# Substitutions in an Antibody Fv Against a Putative Archaeal Nucleotidyltransferase

The target is a putative nucleotidyltransferase from Archaea: MNASGSKISLADERRERAVEEFVKRATQRYGNRIRSVTLFGSVARGAAGEESEIDILVVIDEEDFRLRRKLIGLSFDILLETGGDLSVKVLSDRDFQARKTHSFLRNVLAEGAKLA

The starting Fv, numbered sequentially along each chain: VH: EVQLVQSGAEVKKPGSSVKVSCKASGGTFDLFVISWVRQAPGQGLEWMGAIYILVNTTNYAQKFQGRVTITADESTSTAYMELSSLRSEDTAVYYCARLHIVVLAFDYWGQGTLVTVSS VL: NFMLTQPHSVSESPGKTVTISCTRSSGSIGSRPVQWYQQRPGSAPTTVIYENSKRPSGVPDRFSGSIDSSSNSASLTISGLKTEDEADYYCQSSDSERFYAVFGGGTKLTVL

All structures and outcomes described here are computed predictions for the binding interface, not measurements.

(1) The first mutant combines heavy-chain Val102→Asp with light-chain Pro56→Asp. It is predicted to bind far more weakly than the starting design, which remains the current lead. Val102, in CDR-H3, rests on Arg15, Glu16 and Val19 of a target helix, and Pro56, in CDR-L2, lies against target Lys7. The mutant cannot be placed reliably on the target, so its contacts are unknown. Burying a carboxylate beside target Glu16 is plausibly costly, but either substitution could be responsible.

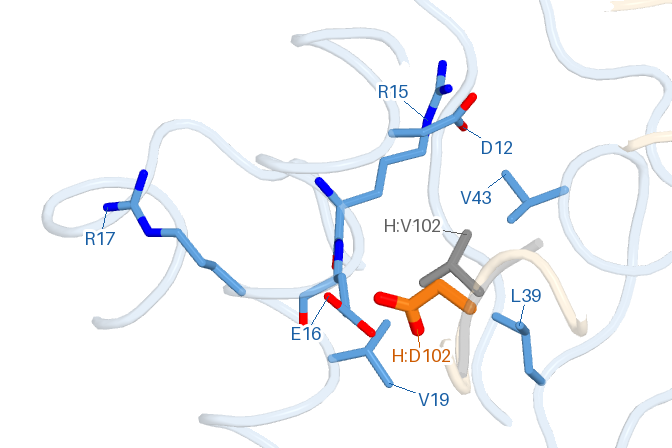
Heavy-chain Val102→Asp, overlaid on the starting pose near target Arg15, Glu16 and Val19, with the old side chain gray, the new one orange and target residues blue. Dashes in these pictures mark polar contacts in a single prediction; the description keeps to bonds found in a majority of the models.

(2) The heavy-chain Asp107→Gln mutant binds the target better in the prediction and becomes the current lead. Asp107, in CDR-H3, holds a negative charge close to target Glu13. Neutral glutamine hydrogen-bonds to that glutamate and to the backbone of target Ser6, and fits against Ser6 and Ile8. Heavy-chain Arg98 also gains a salt bridge to target Glu20. Exchanging repulsion for hydrogen bonds probably explains the gain.

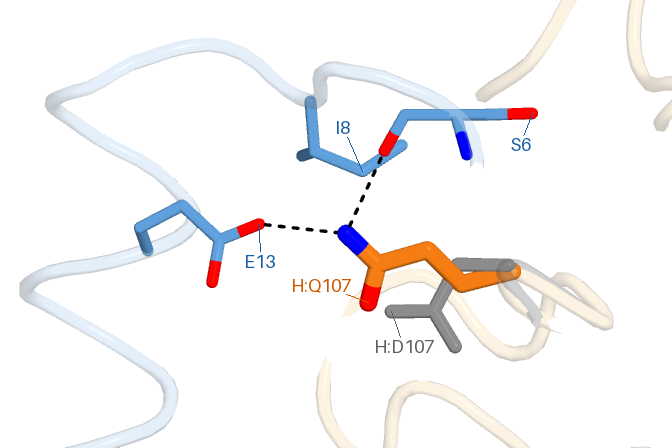
Heavy-chain Asp107→Gln with target Ser6, Ile8 and Glu13.

(3) Against the target, the light-chain Arg32→His mutant is predicted to perform better than the current lead, and it is carried forward. Both CDR-L1 residues touch target Glu111, but the hydrogen bonds to the target backbone shift from Ala110 and Gly112 to Glu111 and Gly112. Light-chain Pro33 now meets target Gly46, and light-chain Ser96 bonds to the backbone of target Leu109. The compact ring may let neighboring loops settle closer, although light-chain Arg98 also approaches the like charge of target Lys114.

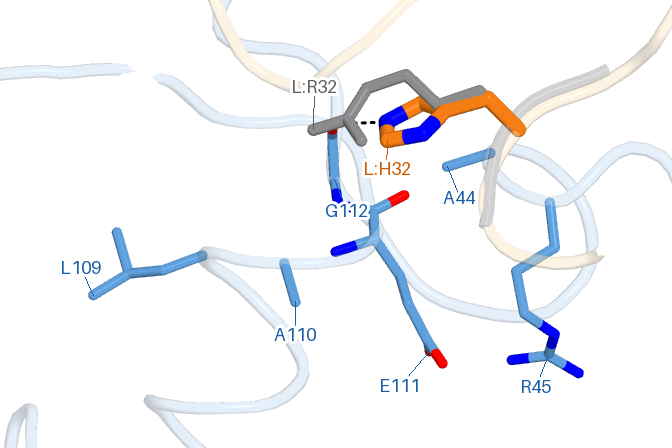
Light-chain Arg32→His with target Ala110, Glu111 and Gly112.

(4) The modelled affinity of the mutant pairing heavy-chain Val55→Leu with light-chain Asp95→Thr comes out ahead, making it the current lead. In CDR-H2, the longer leucine keeps valine's contact with target Thr27 and reaches Ala116 too. Residue 95, in CDR-L3, only grazes target Gly112 in either form. Elsewhere, heavy-chain Leu104 meets target Ala113, heavy-chain Tyr52 leaves target Leu115, and the repulsion between light-chain Arg98 and target Lys114 eases. Added nonpolar packing may help, but the credit cannot be divided.

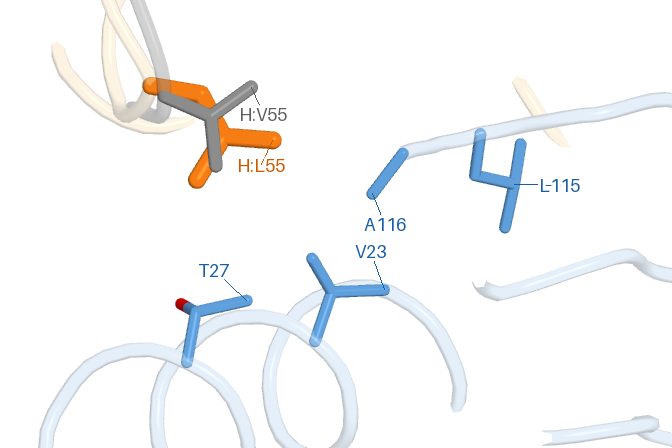
Heavy-chain Val55→Leu with target Val23, Thr27, Leu115 and Ala116.

(5) Predicted engagement of the target by the heavy-chain Ile101→Thr mutant wanes sharply. Ile101, in CDR-H3, covers Glu16, Val19 and Glu20 on the target helix. Threonine keeps the backbone hydrogen bond to Glu16 and adds another from its side chain, but gives up the packing. Heavy-chain Leu104 also loses target Ala113. An extra hydrogen bond seems a poor exchange for buried nonpolar surface.

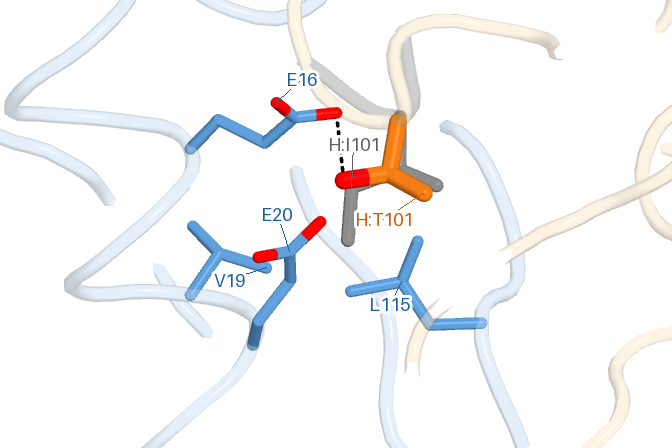
Heavy-chain Ile101→Thr with target Glu16, Val19 and Glu20.

(6) In the modelled complex, heavy-chain Tyr52→Phe is an affinity-neutral substitution, and the current lead stands. Either ring in CDR-H2 leans on target Val23, suggesting that the tyrosine hydroxyl contributes little.

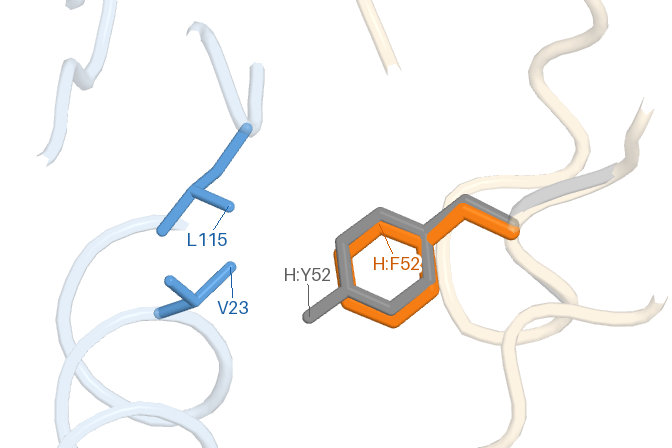
Heavy-chain Tyr52→Phe with target Val23 and Leu115.

(7) The light-chain Gly30→Tyr mutant is expected to bind about as strongly as the current lead and is not kept. Glycine and tyrosine alike only brush target Arg45 from CDR-L1, so the added ring apparently finds no useful surface.

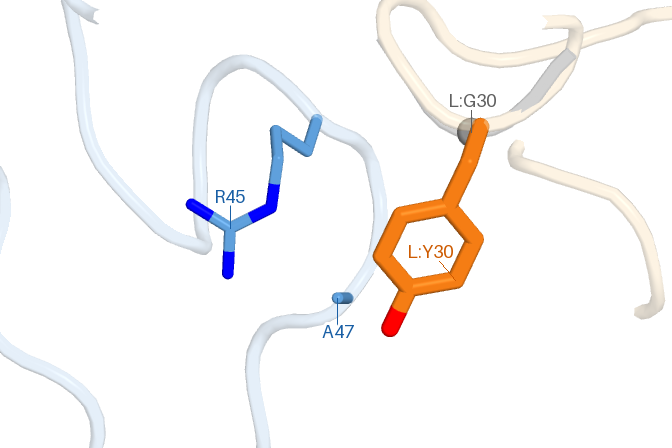
Light-chain Gly30→Tyr with target Arg45 and Ala47.

(8) With light-chain Ser57→Gly and Arg98→Ser together, predicted binding is about the same, and neither is retained. Residue 57, in CDR-L2, bonds to target Lys7 backbone to backbone, which glycine does equally well. In CDR-L3, serine trades arginine's packing against target Lys114, Leu115 and Ala116 for a hydrogen bond to the Lys114 backbone, perhaps an even exchange. Heavy-chain His100 loses its bond to the backbone of target Asp12 without evident net cost.

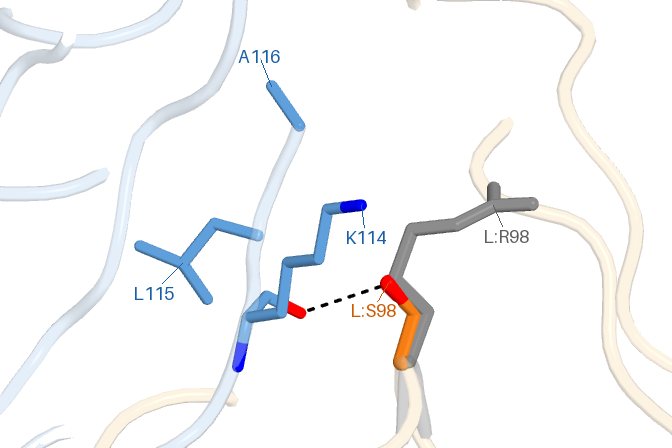
Light-chain Arg98→Ser with target Lys114, Leu115 and Ala116.

(9) Set against the current lead, the computed affinity of the mutant with heavy-chain Leu55→Val and light-chain Arg98→Pro comes out behind. Valine holds target Thr27 but falls short of Ala116, while proline keeps target Lys114 and loses Leu115 and Ala116. Thinner coverage of the target's terminal strand is a likely cause, though proline may also constrain CDR-L3.

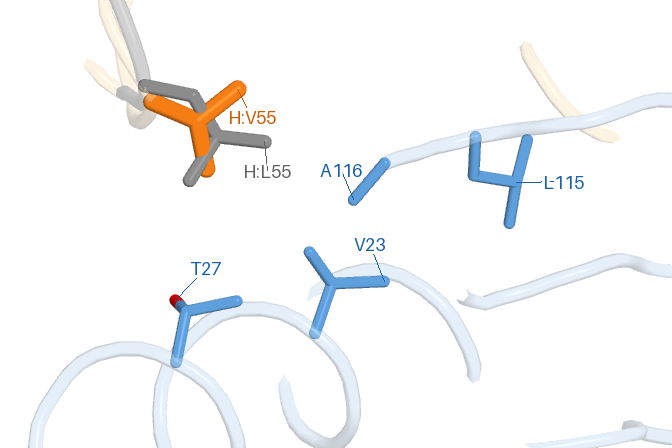
Heavy-chain Leu55→Val with target Val23, Thr27, Leu115 and Ala116.

(10) The mutant bearing heavy-chain Tyr52→Leu and Leu104→Val performs far worse than the current lead in the prediction. Leu52 loses the ring's contact with target Val23 and scarcely reaches Leu115. In CDR-H3, Val104 lets go of target Ala113 and finds no stable partner. Both smaller side chains probably leave gaps, and a new salt bridge from heavy-chain Asp30 to target Lys24 does not make up the loss.

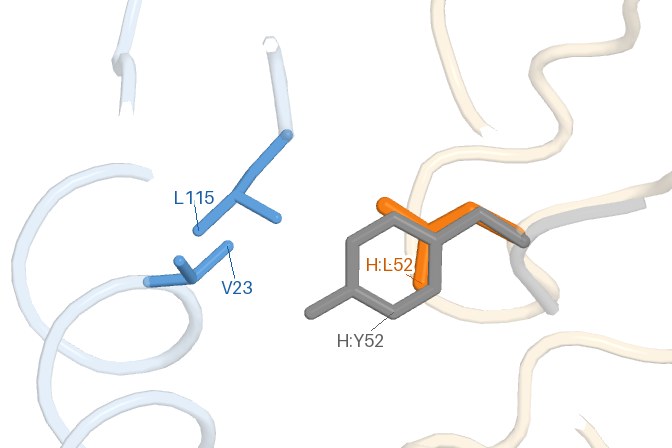
Heavy-chain Tyr52→Leu with target Val23 and Leu115.

(11) Modelled engagement by the light-chain Phe99→Asp mutant falls steeply. Phe99, in CDR-L3, sits against target Leu115, whereas aspartate makes no lasting contact, and neighboring light-chain Arg98 loses target Ala116. A short, charged side chain appears ill suited to this nonpolar patch.

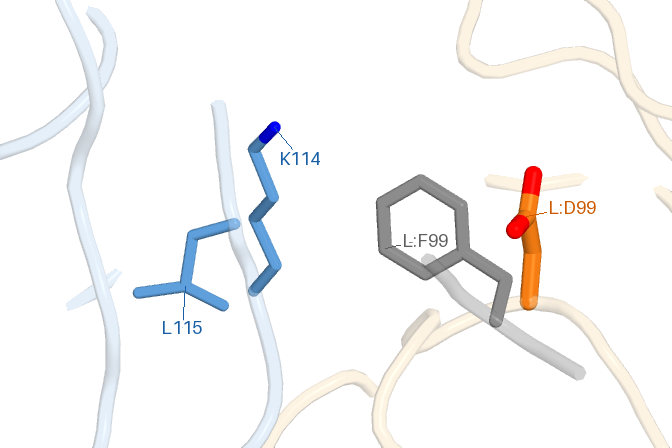
Light-chain Phe99→Asp with target Lys114 and Leu115.

(12) Heavy-chain Tyr108→Trp with light-chain Gly30→Arg is predicted to be affinity-neutral, leaving the current lead in place. Either aromatic residue at the end of CDR-H3 lies against target Gly5, and arginine, like glycine, merely skims target Arg45. The added bulk seems to go unused.

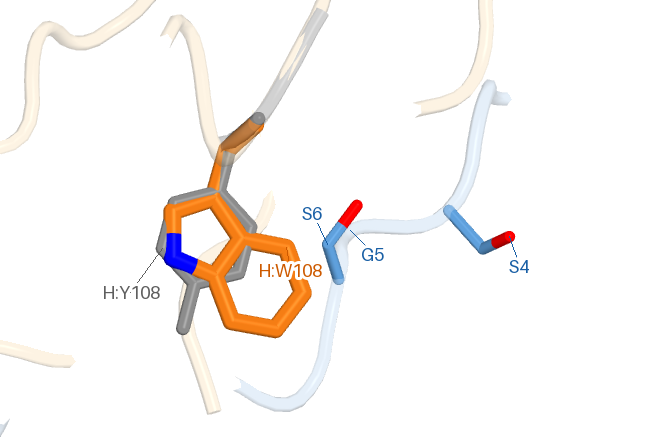
Heavy-chain Tyr108→Trp with target Ser4, Gly5 and Ser6.

(13) The next mutant combines heavy-chain Ile101→Tyr with light-chain Tyr50→Ser. It is expected to bind far more weakly than the current lead. Tyr101 retains target Glu16 and Glu20 but misses Val19. In the light-chain framework, serine forfeits both Tyr50's packing against target Ile8 and its hydrogen bond to the backbone of target Ser9. Heavy-chain Gln107 also loses part of its hold on target Ser6. Either substitution could account for the decline.

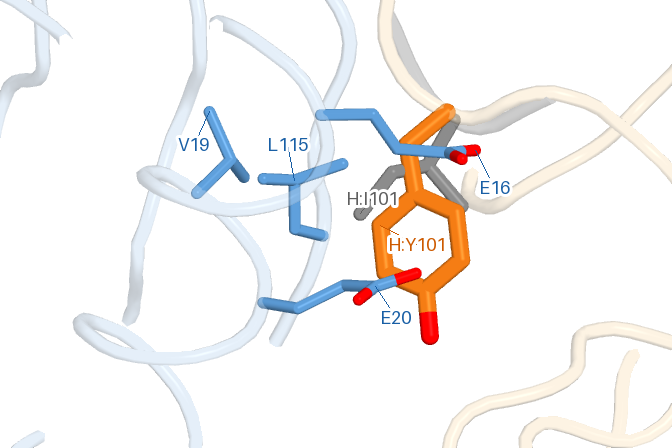
Heavy-chain Ile101→Tyr with target Glu16, Val19 and Glu20.

(14) With heavy-chain Leu55→Phe and Val103→Ile, the mutant is predicted to bind worse than the current lead. Phe55 adds target Val23 to its contacts with Thr27 and Ala116, and Ile103, in CDR-H3, adds target Ile8 to Asp12. However, heavy-chain Leu54 loses target Val23, heavy-chain His100 stops packing against target Asp12, and heavy-chain Gln107 drops a hydrogen bond to target Ser6. The larger side chains may be displacing their neighbors.

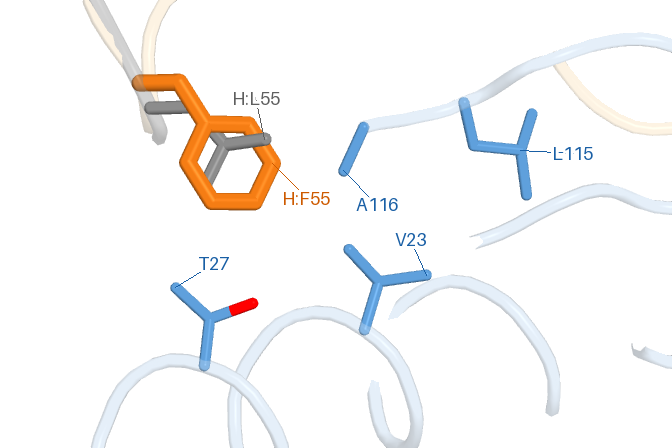
Heavy-chain Leu55→Phe with target Val23, Thr27 and Ala116.

(15) The computed affinity of the mutant pairing heavy-chain Gln107→Arg with light-chain Asn52→Trp comes out behind that of the current lead. Arginine keeps target Ile8 and forms salt bridges with Glu13 and Glu16, but abandons Ser6. In CDR-L2, tryptophan replaces a hydrogen bond to the backbone of target Gly46 with packing against Arg45 and Gly46, while light-chain Pro33 loses target Arg45. The lost backbone bonds may be worth more than the new contacts.

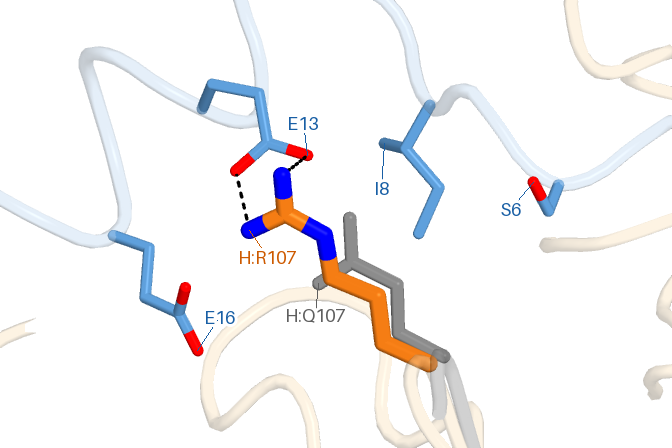
Heavy-chain Gln107→Arg with target Ser6, Ile8, Glu13 and Glu16.

The best design overall is mutant 4, predicted to bind far better than the start and modelled with a confident interface. It carries heavy-chain Val55→Leu and Asp107→Gln, and light-chain Arg32→His and Asp95→Thr.

Its sequence is: VH: EVQLVQSGAEVKKPGSSVKVSCKASGGTFDLFVISWVRQAPGQGLEWMGAIYILLNTTNYAQKFQGRVTITADESTSTAYMELSSLRSEDTAVYYCARLHIVVLAFQYWGQGTLVTVSS VL: NFMLTQPHSVSESPGKTVTISCTRSSGSIGSHPVQWYQQRPGSAPTTVIYENSKRPSGVPDRFSGSIDSSSNSASLTISGLKTEDEADYYCQSSTSERFYAVFGGGTKLTVL

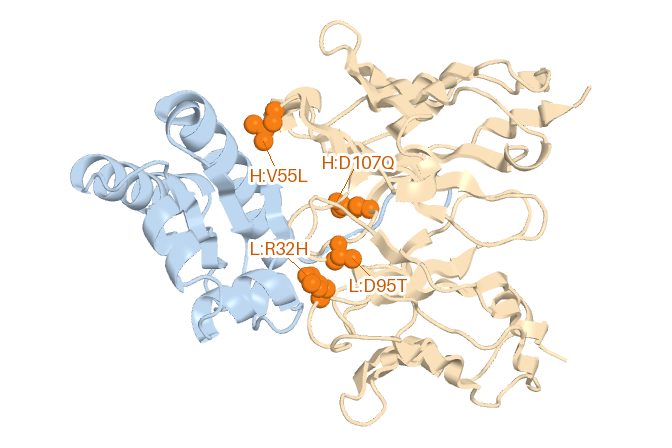
The final complex, with the target pale blue, the binder pale orange and side chains that differ from the start as orange spheres.

Against this target, the predictions favor closely fitted nonpolar side chains along the helix from Glu16 to Thr27 and the strand from Ala113 to Ala116. The clearest cases are heavy-chain Ile101 and light-chain Phe99, where single polar replacements are very costly. Paired substitutions suggest also keeping heavy-chain Leu55, Val102 and Leu104, an aromatic ring at heavy-chain 52, and light-chain Tyr50.

At the target's loops, the predictions favor polar residues that hydrogen-bond to backbone, notably heavy-chain Gln107 and light-chain His32. Light-chain position 30 tolerates very different side chains. The changes to avoid are negative charge near target Glu13 and Glu16, smaller or more polar residues at the main nonpolar contacts, and bulk that gains contacts at a neighbor's expense.